# Shaping a nanobody against a Rokubacteria UPF0033 protein

The target, a UPF0033 domain-containing protein from unclassified Candidatus Rokubacteria: MVSAAHRTLDCRDRLCPGPVVEVSKAMRTLGLNEVLEVLATDPGFVPDIQAFSKRTGHALLAVESLDDGFRALIRRGQ

The starting nanobody: QVQLQESGGGLVQAGGSLRLSCAASGNDDDLYLMGWYRQAPGKEREFVAAIMWDGGAVYADSVKGRFTISRDNAKNTVYLQMNSLKPEDTAVYYCASIFYDYWGQGTQVTVSS

Computed backbone of the complex, before any changes:
């Protein structure tokens, strides 16, 4: 169960790979096991955030479709 | 374990062009999202452009339409073509492997009026 994010990053209306550039920056401000919520609208965000999680080892806890976009939760691992 | 080496900086008159190169060596996984940042004296380092392995690119608003980022994956090299240069573009330009926060040593770009 994922209930709360420690920080929210609003990347709506940004074209890929812009959102994951911002996610990479924001993730460095989190402590271990803290969760970043990311909001995005470009469909390319989903594969980009999956690649980010795989390559960095941060856990992608959820990716949800919203009426006009996507919401992802990423936990800092390590 | 990526090593990044920038080149192509120099002195150019306003309105001119330069092309920066960033040669990367190391694990290919470290090169997934590459980019350029710049830092002028007395200012914070700012984002310029980034390019994904598959060619998708994003630009800071201040350089859109003037700068183009590209990459040659066979040579592990990333380029920044800078056109219509302004004195405000004067800075040290850094190549970066963005997912891992690795940076090169920087190359100086100076645009004279």
């Amino acid at each position: 169960m994922v209930s709360a994010a420690h920080r929210t990053l609003d990347c709506r209306d940004r074209l890929c790979p812009g959102p994951v550039v911002e996610v990479s920056k924001a993730m460095r401000t989190l402590g271990l096991n803290e969760v970043l919520e990311v909001l995005a609208t470009d469909p390319g965000f989903v594969p980009d955030i999956q690649a980010f999680s795989k390559r960095t080892g941060h856990a992608l806890l959820a990716v949800e479709s919203l009426d006009d976009g996507f919401r992802a939760l990423i936990r800092r691992g390590q | 374990q990526v090593q990044l080496q920038e080149s192509g900086g120099g002195l150019v008159q306003a309105g001119g062009s330069l092309r920066l190169s960033c040669a990367a060596s190391g694990n290919d996984d470290d090169l997934y999202l590459m980019g350029w940042y710049r830092q002028a004296p007395g200012k914070e380092r700012e984002f310029v452009a980034a390019i994904m392995w598959d060619g998708g690119a994003v630009y800071a608003d201040s350089v859109k339409g003037r700068f183009t980022i590209s990459r040659d994956n066979a040579k592990n090299t990333v380029y920044l073509q800078m056109n219509s240069l302004k004195p405000e573009d004067t800075a040290v330009y850094y190549c970066a492997s963005i997912f891992y926060d690795y940076w090169g040593q920087g190359t100086q770009v100076t645009v004279s009026s």

The site is mostly helical. On the target, loop residues Cys16 and Pro17 lead into Val20, Val21, Ser24, Lys25 and Arg28, while a second helical stretch supplies Asp48, Ala51, Phe52, Arg55 and Thr56. Numbering is sequential along each chain and follows no antibody scheme.

At the start, the nanobody meets this mix of hydrophobic and charged residues with Asp29, Tyr32 and Leu33 in CDR1, Phe47 in the framework, Met52 and Val58 in CDR2, and Phe99, Tyr100 and Asp101 in CDR3. Each design is made from the running best and compared with it. All structures and outcomes here are a model's predictions, plausible but untested by experiment.

## Asp101Glu

What happens when Asp101Glu lengthens an acidic side chain in CDR3?

The design is less likely to bind, by the model. Asp101 forms a salt bridge with the target's Arg28, whereas the glutamate version cannot be placed reliably. Since the charge is unchanged, reach or geometry probably matters here.

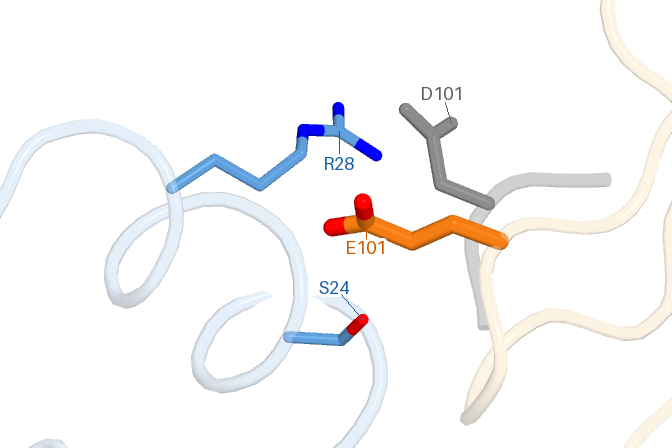
Asp101Glu, with the old side chain in gray, the new one in orange and target residues Ser24 and Arg28 in blue. In every panel, a dashed line is a polar contact in that particular model; a bond that most other predictions lack is treated as absent in the text.

## Met52Phe

How does Met52Phe, an aromatic ring in CDR2, fare?

The model rates it less likely to bind. Methionine lies against the target's Pro17 and Asp48, and with phenylalanine the binding arrangement becomes uncertain. A rigid ring with no polar group may be a poor neighbor for that aspartate.

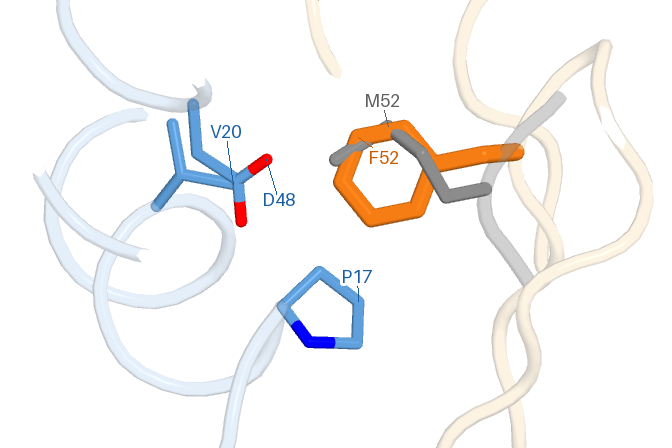
Met52Phe beside target residues Pro17, Val20 and Asp48.

## Asp101Ser

What does Asp101Ser, small and uncharged, do in CDR3?

It makes binding less likely in the model. Serine cannot reproduce the aspartate's salt bridge to target Arg28, and no dependable complex emerges. The lost charge pairing is a reasonable explanation.

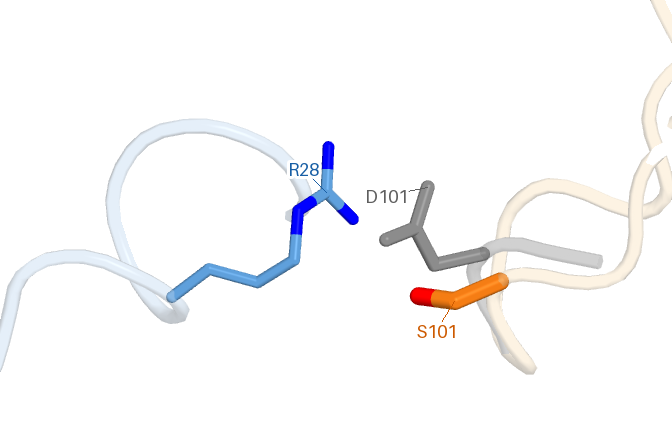
Asp101Ser, overlaid on the earlier design's pose, with target Arg28.

## Val58Phe

Does Val58Phe, a larger hydrophobic residue in CDR2, help or hurt?

It hurts: the nanobody is predicted to be less likely to bind. Valine rests on the target's Pro17 and Gly18, while the variant's contacts are unresolved. So close to the target's backbone, there may be little room for a ring.

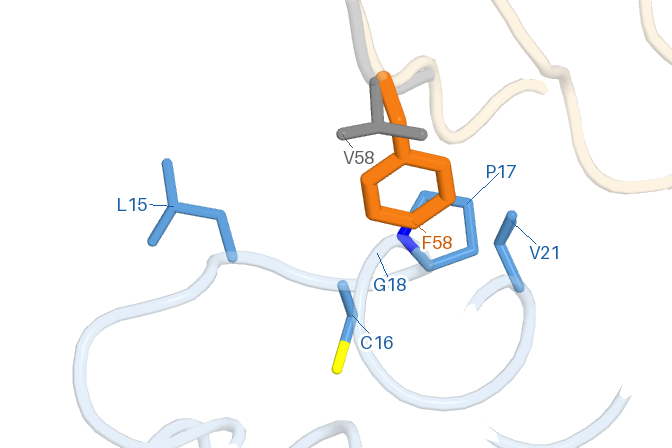
Val58Phe, overlaid on the earlier design's pose, near target Leu15, Cys16, Pro17, Gly18 and Val21.

## Tyr100Phe

What comes of removing a CDR3 hydroxyl with Tyr100Phe?

By the model, this design is more likely to bind, and it replaces the starting nanobody as the running best. Tyrosine leans on the target's Arg55 and hydrogen-bonds to its backbone. Phenylalanine gives up that bond, keeps the Arg55 contact and also reaches target Thr56. The ring may settle better without the hydroxyl, which has to shed water to form its bond.

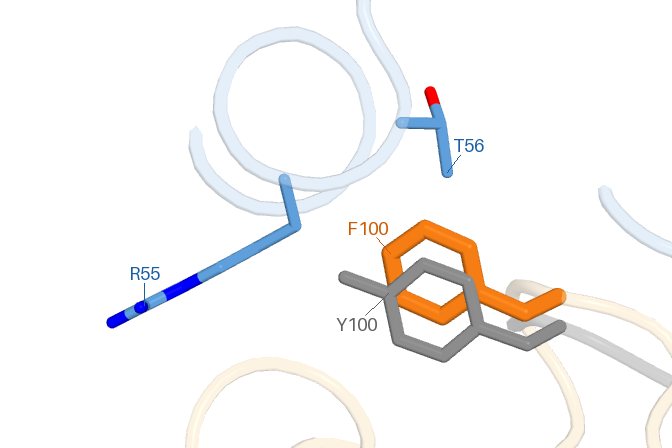
Tyr100Phe with target residues Arg55 and Thr56.

## Val58Tyr

How does CDR2 respond to Val58Tyr, a ring with a polar tip?

Binding becomes less likely, according to the model. Valine's fit against target Pro17 and Gly18 gives way to an uncertain placement. Phenylalanine also does poorly here, which points to bulk as the shared problem.

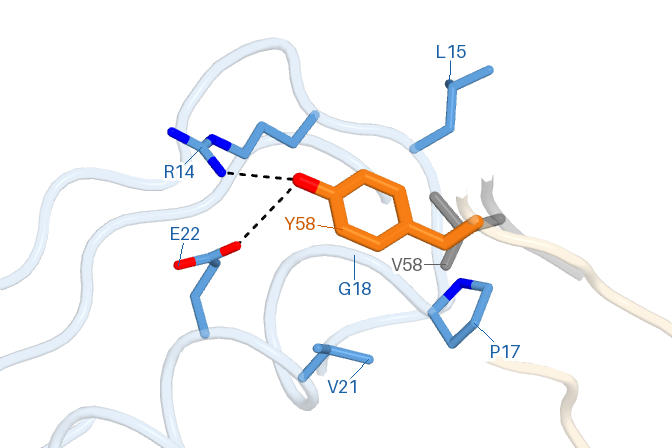
Val58Tyr among target residues Arg14, Leu15, Pro17, Gly18, Val21 and Glu22.

## Ala50Leu

What if Ala50Leu enlarges a small CDR2 residue?

The result is far less likely to bind, by the model. Alanine only grazes the target's Val21, and with leucine no clear binding mode is found. A light contact need not mean an empty pocket, and leucine may crowd the target or the nanobody's own side chains.

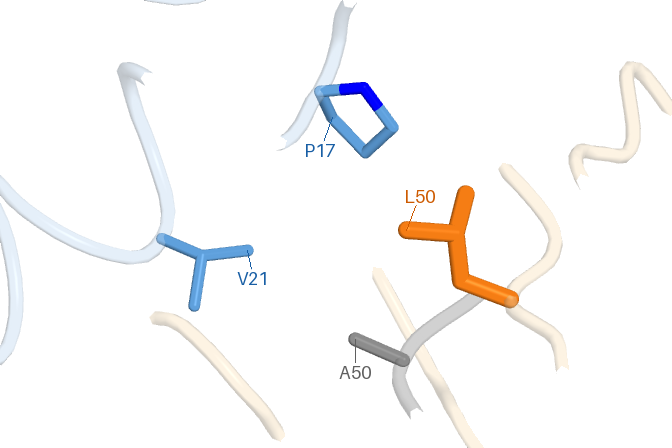
Ala50Leu next to target Pro17 and Val21.

## Phe99Thr

What is the effect of Phe99Thr, which makes a CDR3 residue small and polar?

The model finds this design much less likely to bind. Phe99 bridges the helical stretches, touching the target's Val20, Phe52, Arg55 and Thr56. The threonine variant cannot be docked with confidence, probably because it covers too little of this central patch.

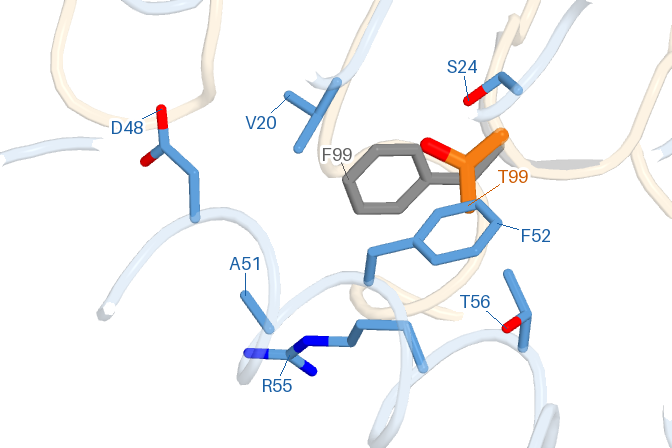
Phe99Thr, overlaid on the earlier design's pose, with target residues including Val20, Phe52, Arg55 and Thr56.

## Phe100Val

Where does Phe100Val, trading a CDR3 ring for a short branched chain, lead?

It leads to a design that is less likely to bind in the model, so Phe100 stays. Valine still touches target Arg55 but no longer reaches Thr56. The nanobody's Asp30 gains a salt bridge to target Arg55, which apparently does not make up for the missing ring.

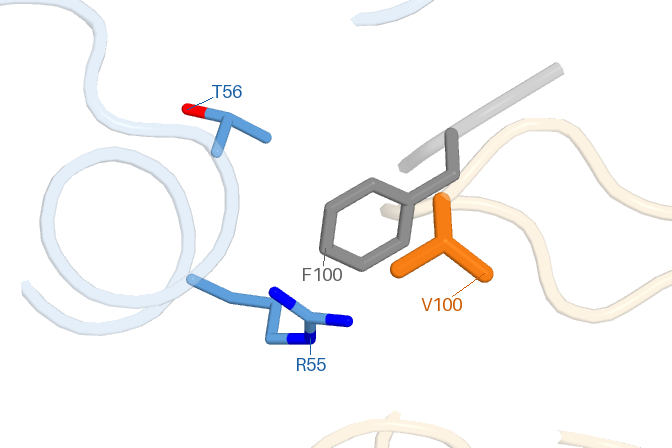
Phe100Val beside target Arg55 and Thr56.

## Tyr32Trp

How does a broader ring in CDR1, Tyr32Trp, turn out?

It is more likely to bind, by the model, and the mutation joins Tyr100Phe in the running best. Tyrosine contacts the target's Ala51 and Arg55, while tryptophan keeps only Arg55. The nanobody's Phe100 also loses its contact with that arginine. An indole may offer arginine a better surface to lie against, but the contacts alone do not explain the gain.

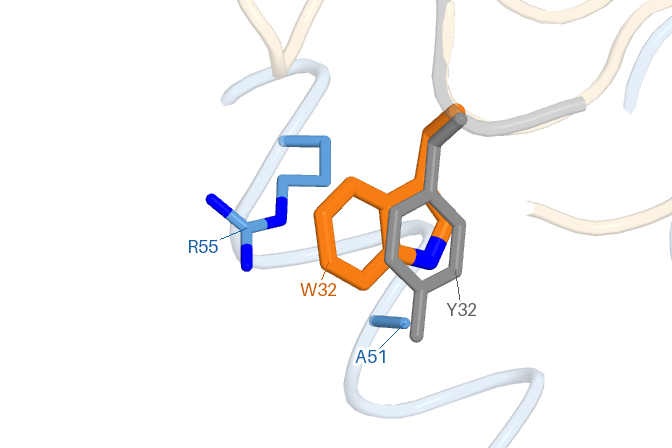
Tyr32Trp with target residues Ala51 and Arg55.

## Leu33Ile

What does swapping isomers with Leu33Ile do in CDR1?

The design comes out far less likely to bind in the model. In the running best, Leu33 nestles against target Pro17, Val20 and Val21, but isoleucine yields no trustworthy complex. Size and hydrophobicity hardly change, so branching nearer the backbone is the likely cause.

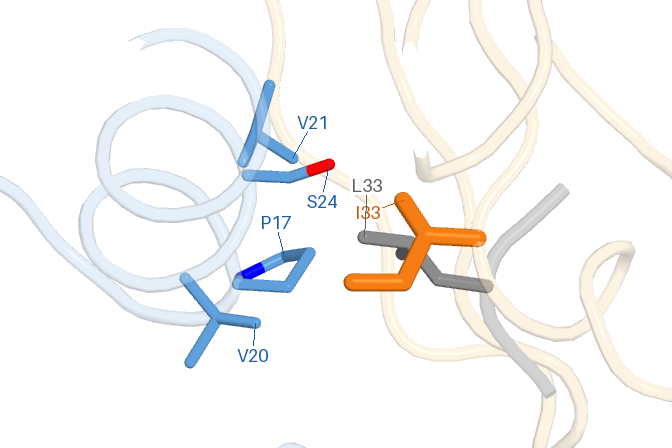
Leu33Ile near target Pro17, Val20, Val21 and Ser24.

## Val58Tyr with Tyr32Trp/Tyr100Phe

How does Val58Tyr in CDR2 fare now that the running best carries Tyr32Trp/Tyr100Phe?

The model judges it far less likely to bind. Valine still sits against the target's Pro17 and Gly18, and tyrosine again leaves the nanobody's position in doubt. The mutations in the other loops do not seem to make room for it.

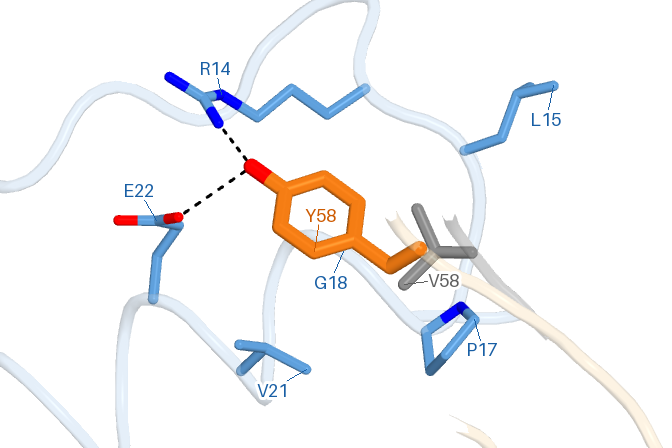
Val58Tyr with target Arg14, Leu15, Pro17, Gly18, Val21 and Glu22.

## Leu33Phe

What follows when Leu33Phe makes this CDR1 position aromatic?

Predicted binding becomes much less likely. Leucine's contacts with target Pro17, Val20 and Val21 have no reliable counterpart in the variant. Together with the isoleucine result, this suggests that the position needs leucine's shape as well as its hydrophobicity.

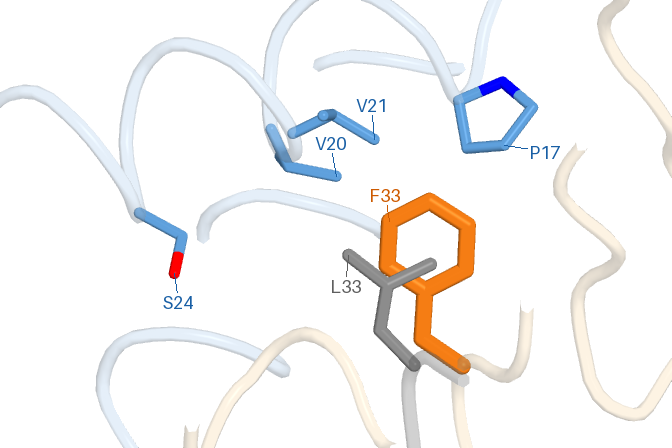
Leu33Phe beside target Pro17, Val20, Val21 and Ser24.

## Asp101Pro

How does CDR3 take a proline, through Asp101Pro?

By the model, the nanobody is far less likely to bind. Proline has no charge to replace aspartate's pairing with target Arg28, and the complex is poorly defined. It also restricts the backbone, which could disturb the neighboring CDR3 residues.

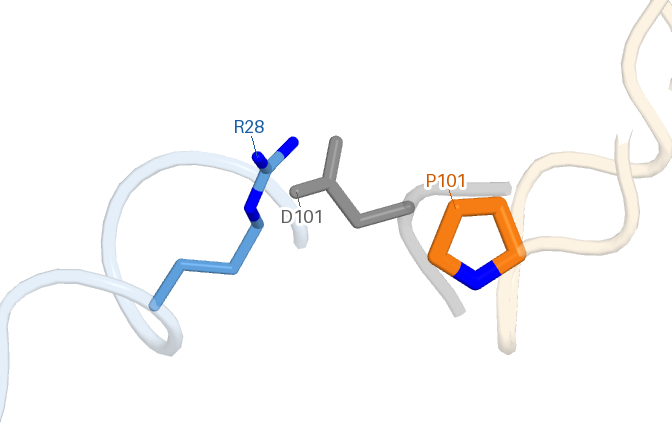
Asp101Pro with target residue Arg28.

## Phe100Trp

What happens when Phe100Trp enlarges a CDR3 ring?

This design is much less likely to bind, the model predicts. Phe100 now rests against target Thr56, and the tryptophan version finds no convincing placement. With tyrosine and valine also behind phenylalanine, the position seems to prefer a plain ring of moderate size.

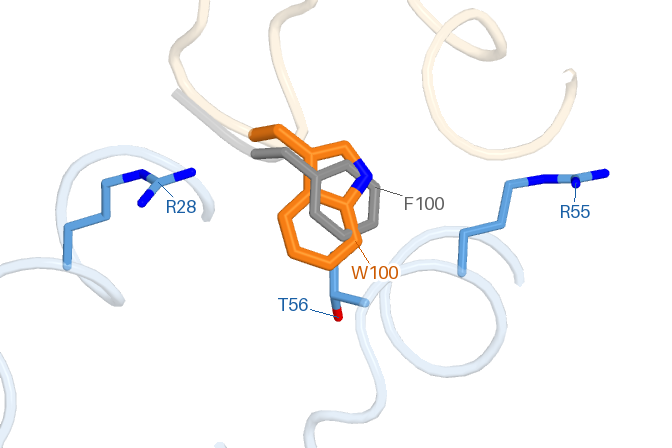
Phe100Trp among target residues Arg28, Arg55 and Thr56.

## Ile98Asp

What does Ile98Asp, a new negative charge in CDR3, bring?

It leaves the design far less likely to bind, by the model. Ile98 touches the target's Val21 and makes a backbone hydrogen bond to its Arg28, while the variant's interface cannot be established. Despite the arginine nearby, putting a charge against a valine is probably costly.

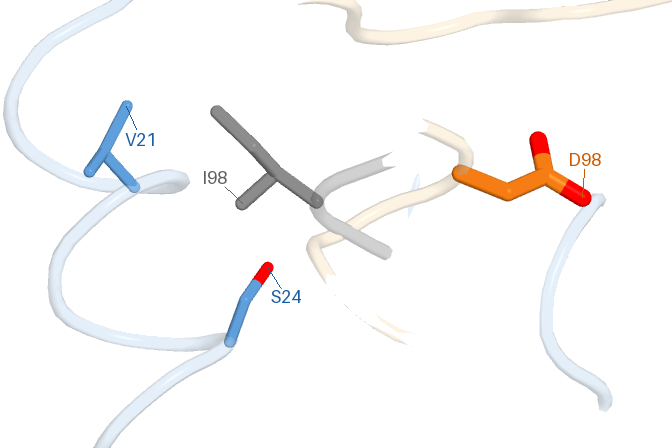
Ile98Asp, overlaid on the earlier design's pose, with target Val21 and Ser24.

## Phe99Val

How does Phe99Val, smaller but still hydrophobic, do in CDR3?

The model considers it less likely to bind. Of phenylalanine's partners on the target, Val20, Phe52, Arg55 and Thr56, valine retains only Phe52. The nanobody's Trp32 picks up target Ala51 and Phe52, and its Phe100 regains target Arg55, but these shifts appear unable to replace the central ring.

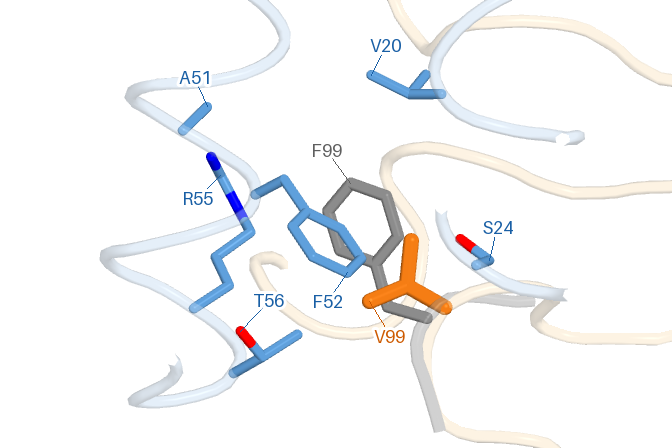
Phe99Val with target Val20, Ser24, Ala51, Phe52, Arg55 and Thr56.

## Met52Tyr

What is the result of Met52Tyr, a hydroxyl-bearing ring in CDR2?

The design is more likely to bind, by the model, and becomes the running best. Methionine touches target Pro17 and Asp48, whereas tyrosine leaves Pro17, stays against Asp48 and hydrogen-bonds to it. The contrast with phenylalanine suggests that the hydroxyl matters, although that mutation is made in the starting nanobody.

The interface also rearranges. The nanobody's Phe47 reaches target Pro17, its Ile98 gains a backbone hydrogen bond to target Ser24, and its Phe99 meets target Ala51. Its Leu33 loses contact with target Pro17, Val20 and Val21.

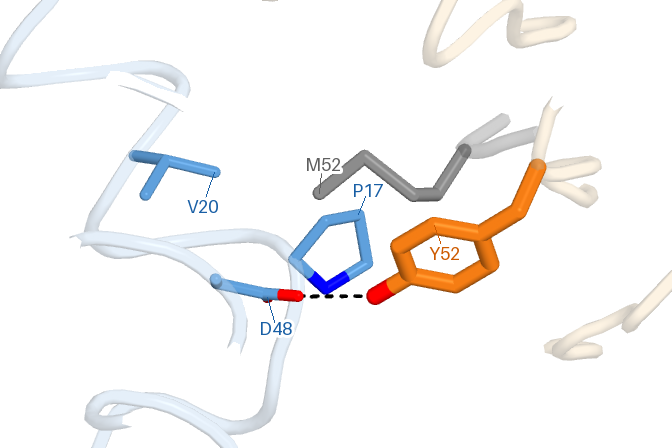
Met52Tyr beside target Pro17, Val20 and Asp48.

## Tyr32Trp/Met52Tyr/Tyr100Phe

Which design is best overall?

It is the one carrying Tyr32Trp/Met52Tyr/Tyr100Phe. The model rates it far more likely to bind than the starting nanobody, with moderate confidence in its interface.

Its sequence: QVQLQESGGGLVQAGGSLRLSCAASGNDDDLWLMGWYRQAPGKEREFVAAIYWDGGAVYADSVKGRFTISRDNAKNTVYLQMNSLKPEDTAVYYCASIFFDYWGQGTQVTVSS

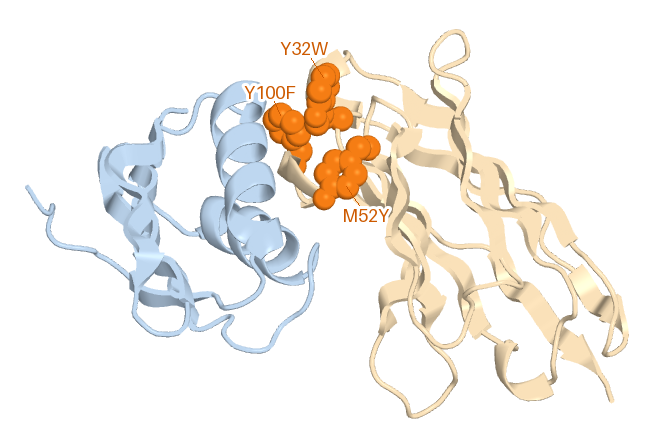
The final complex, with the target in pale blue, the nanobody in pale orange and the Tyr32Trp/Met52Tyr/Tyr100Phe side chains as orange spheres.

What does this target want from a binder?

The predictions favor a hydrophobic center supplied by CDR3: Ile98 against target Val20 and Val21, Phe99 across target Val20, Ala51, Phe52 and Arg55, and Phe100 against target Thr56. Around it, they favor matched partners for the target's charges. Target Arg28 pairs with the short carboxylate of Asp101, target Asp48 hydrogen-bonds with Tyr52, and target Arg55 meets both the charge of Asp29 and the broad ring of Trp32.

The predictions also favor keeping the nanobody's Ala50 and Val58 compact and retaining Leu33, though the evidence for that leucine predates its loss of target contacts. They argue against rings at nanobody position 58, a ring without a hydroxyl at 52, an acid at 98, small residues at 99, a larger or smaller side chain than phenylalanine at 100, and lengthening or neutralizing Asp101.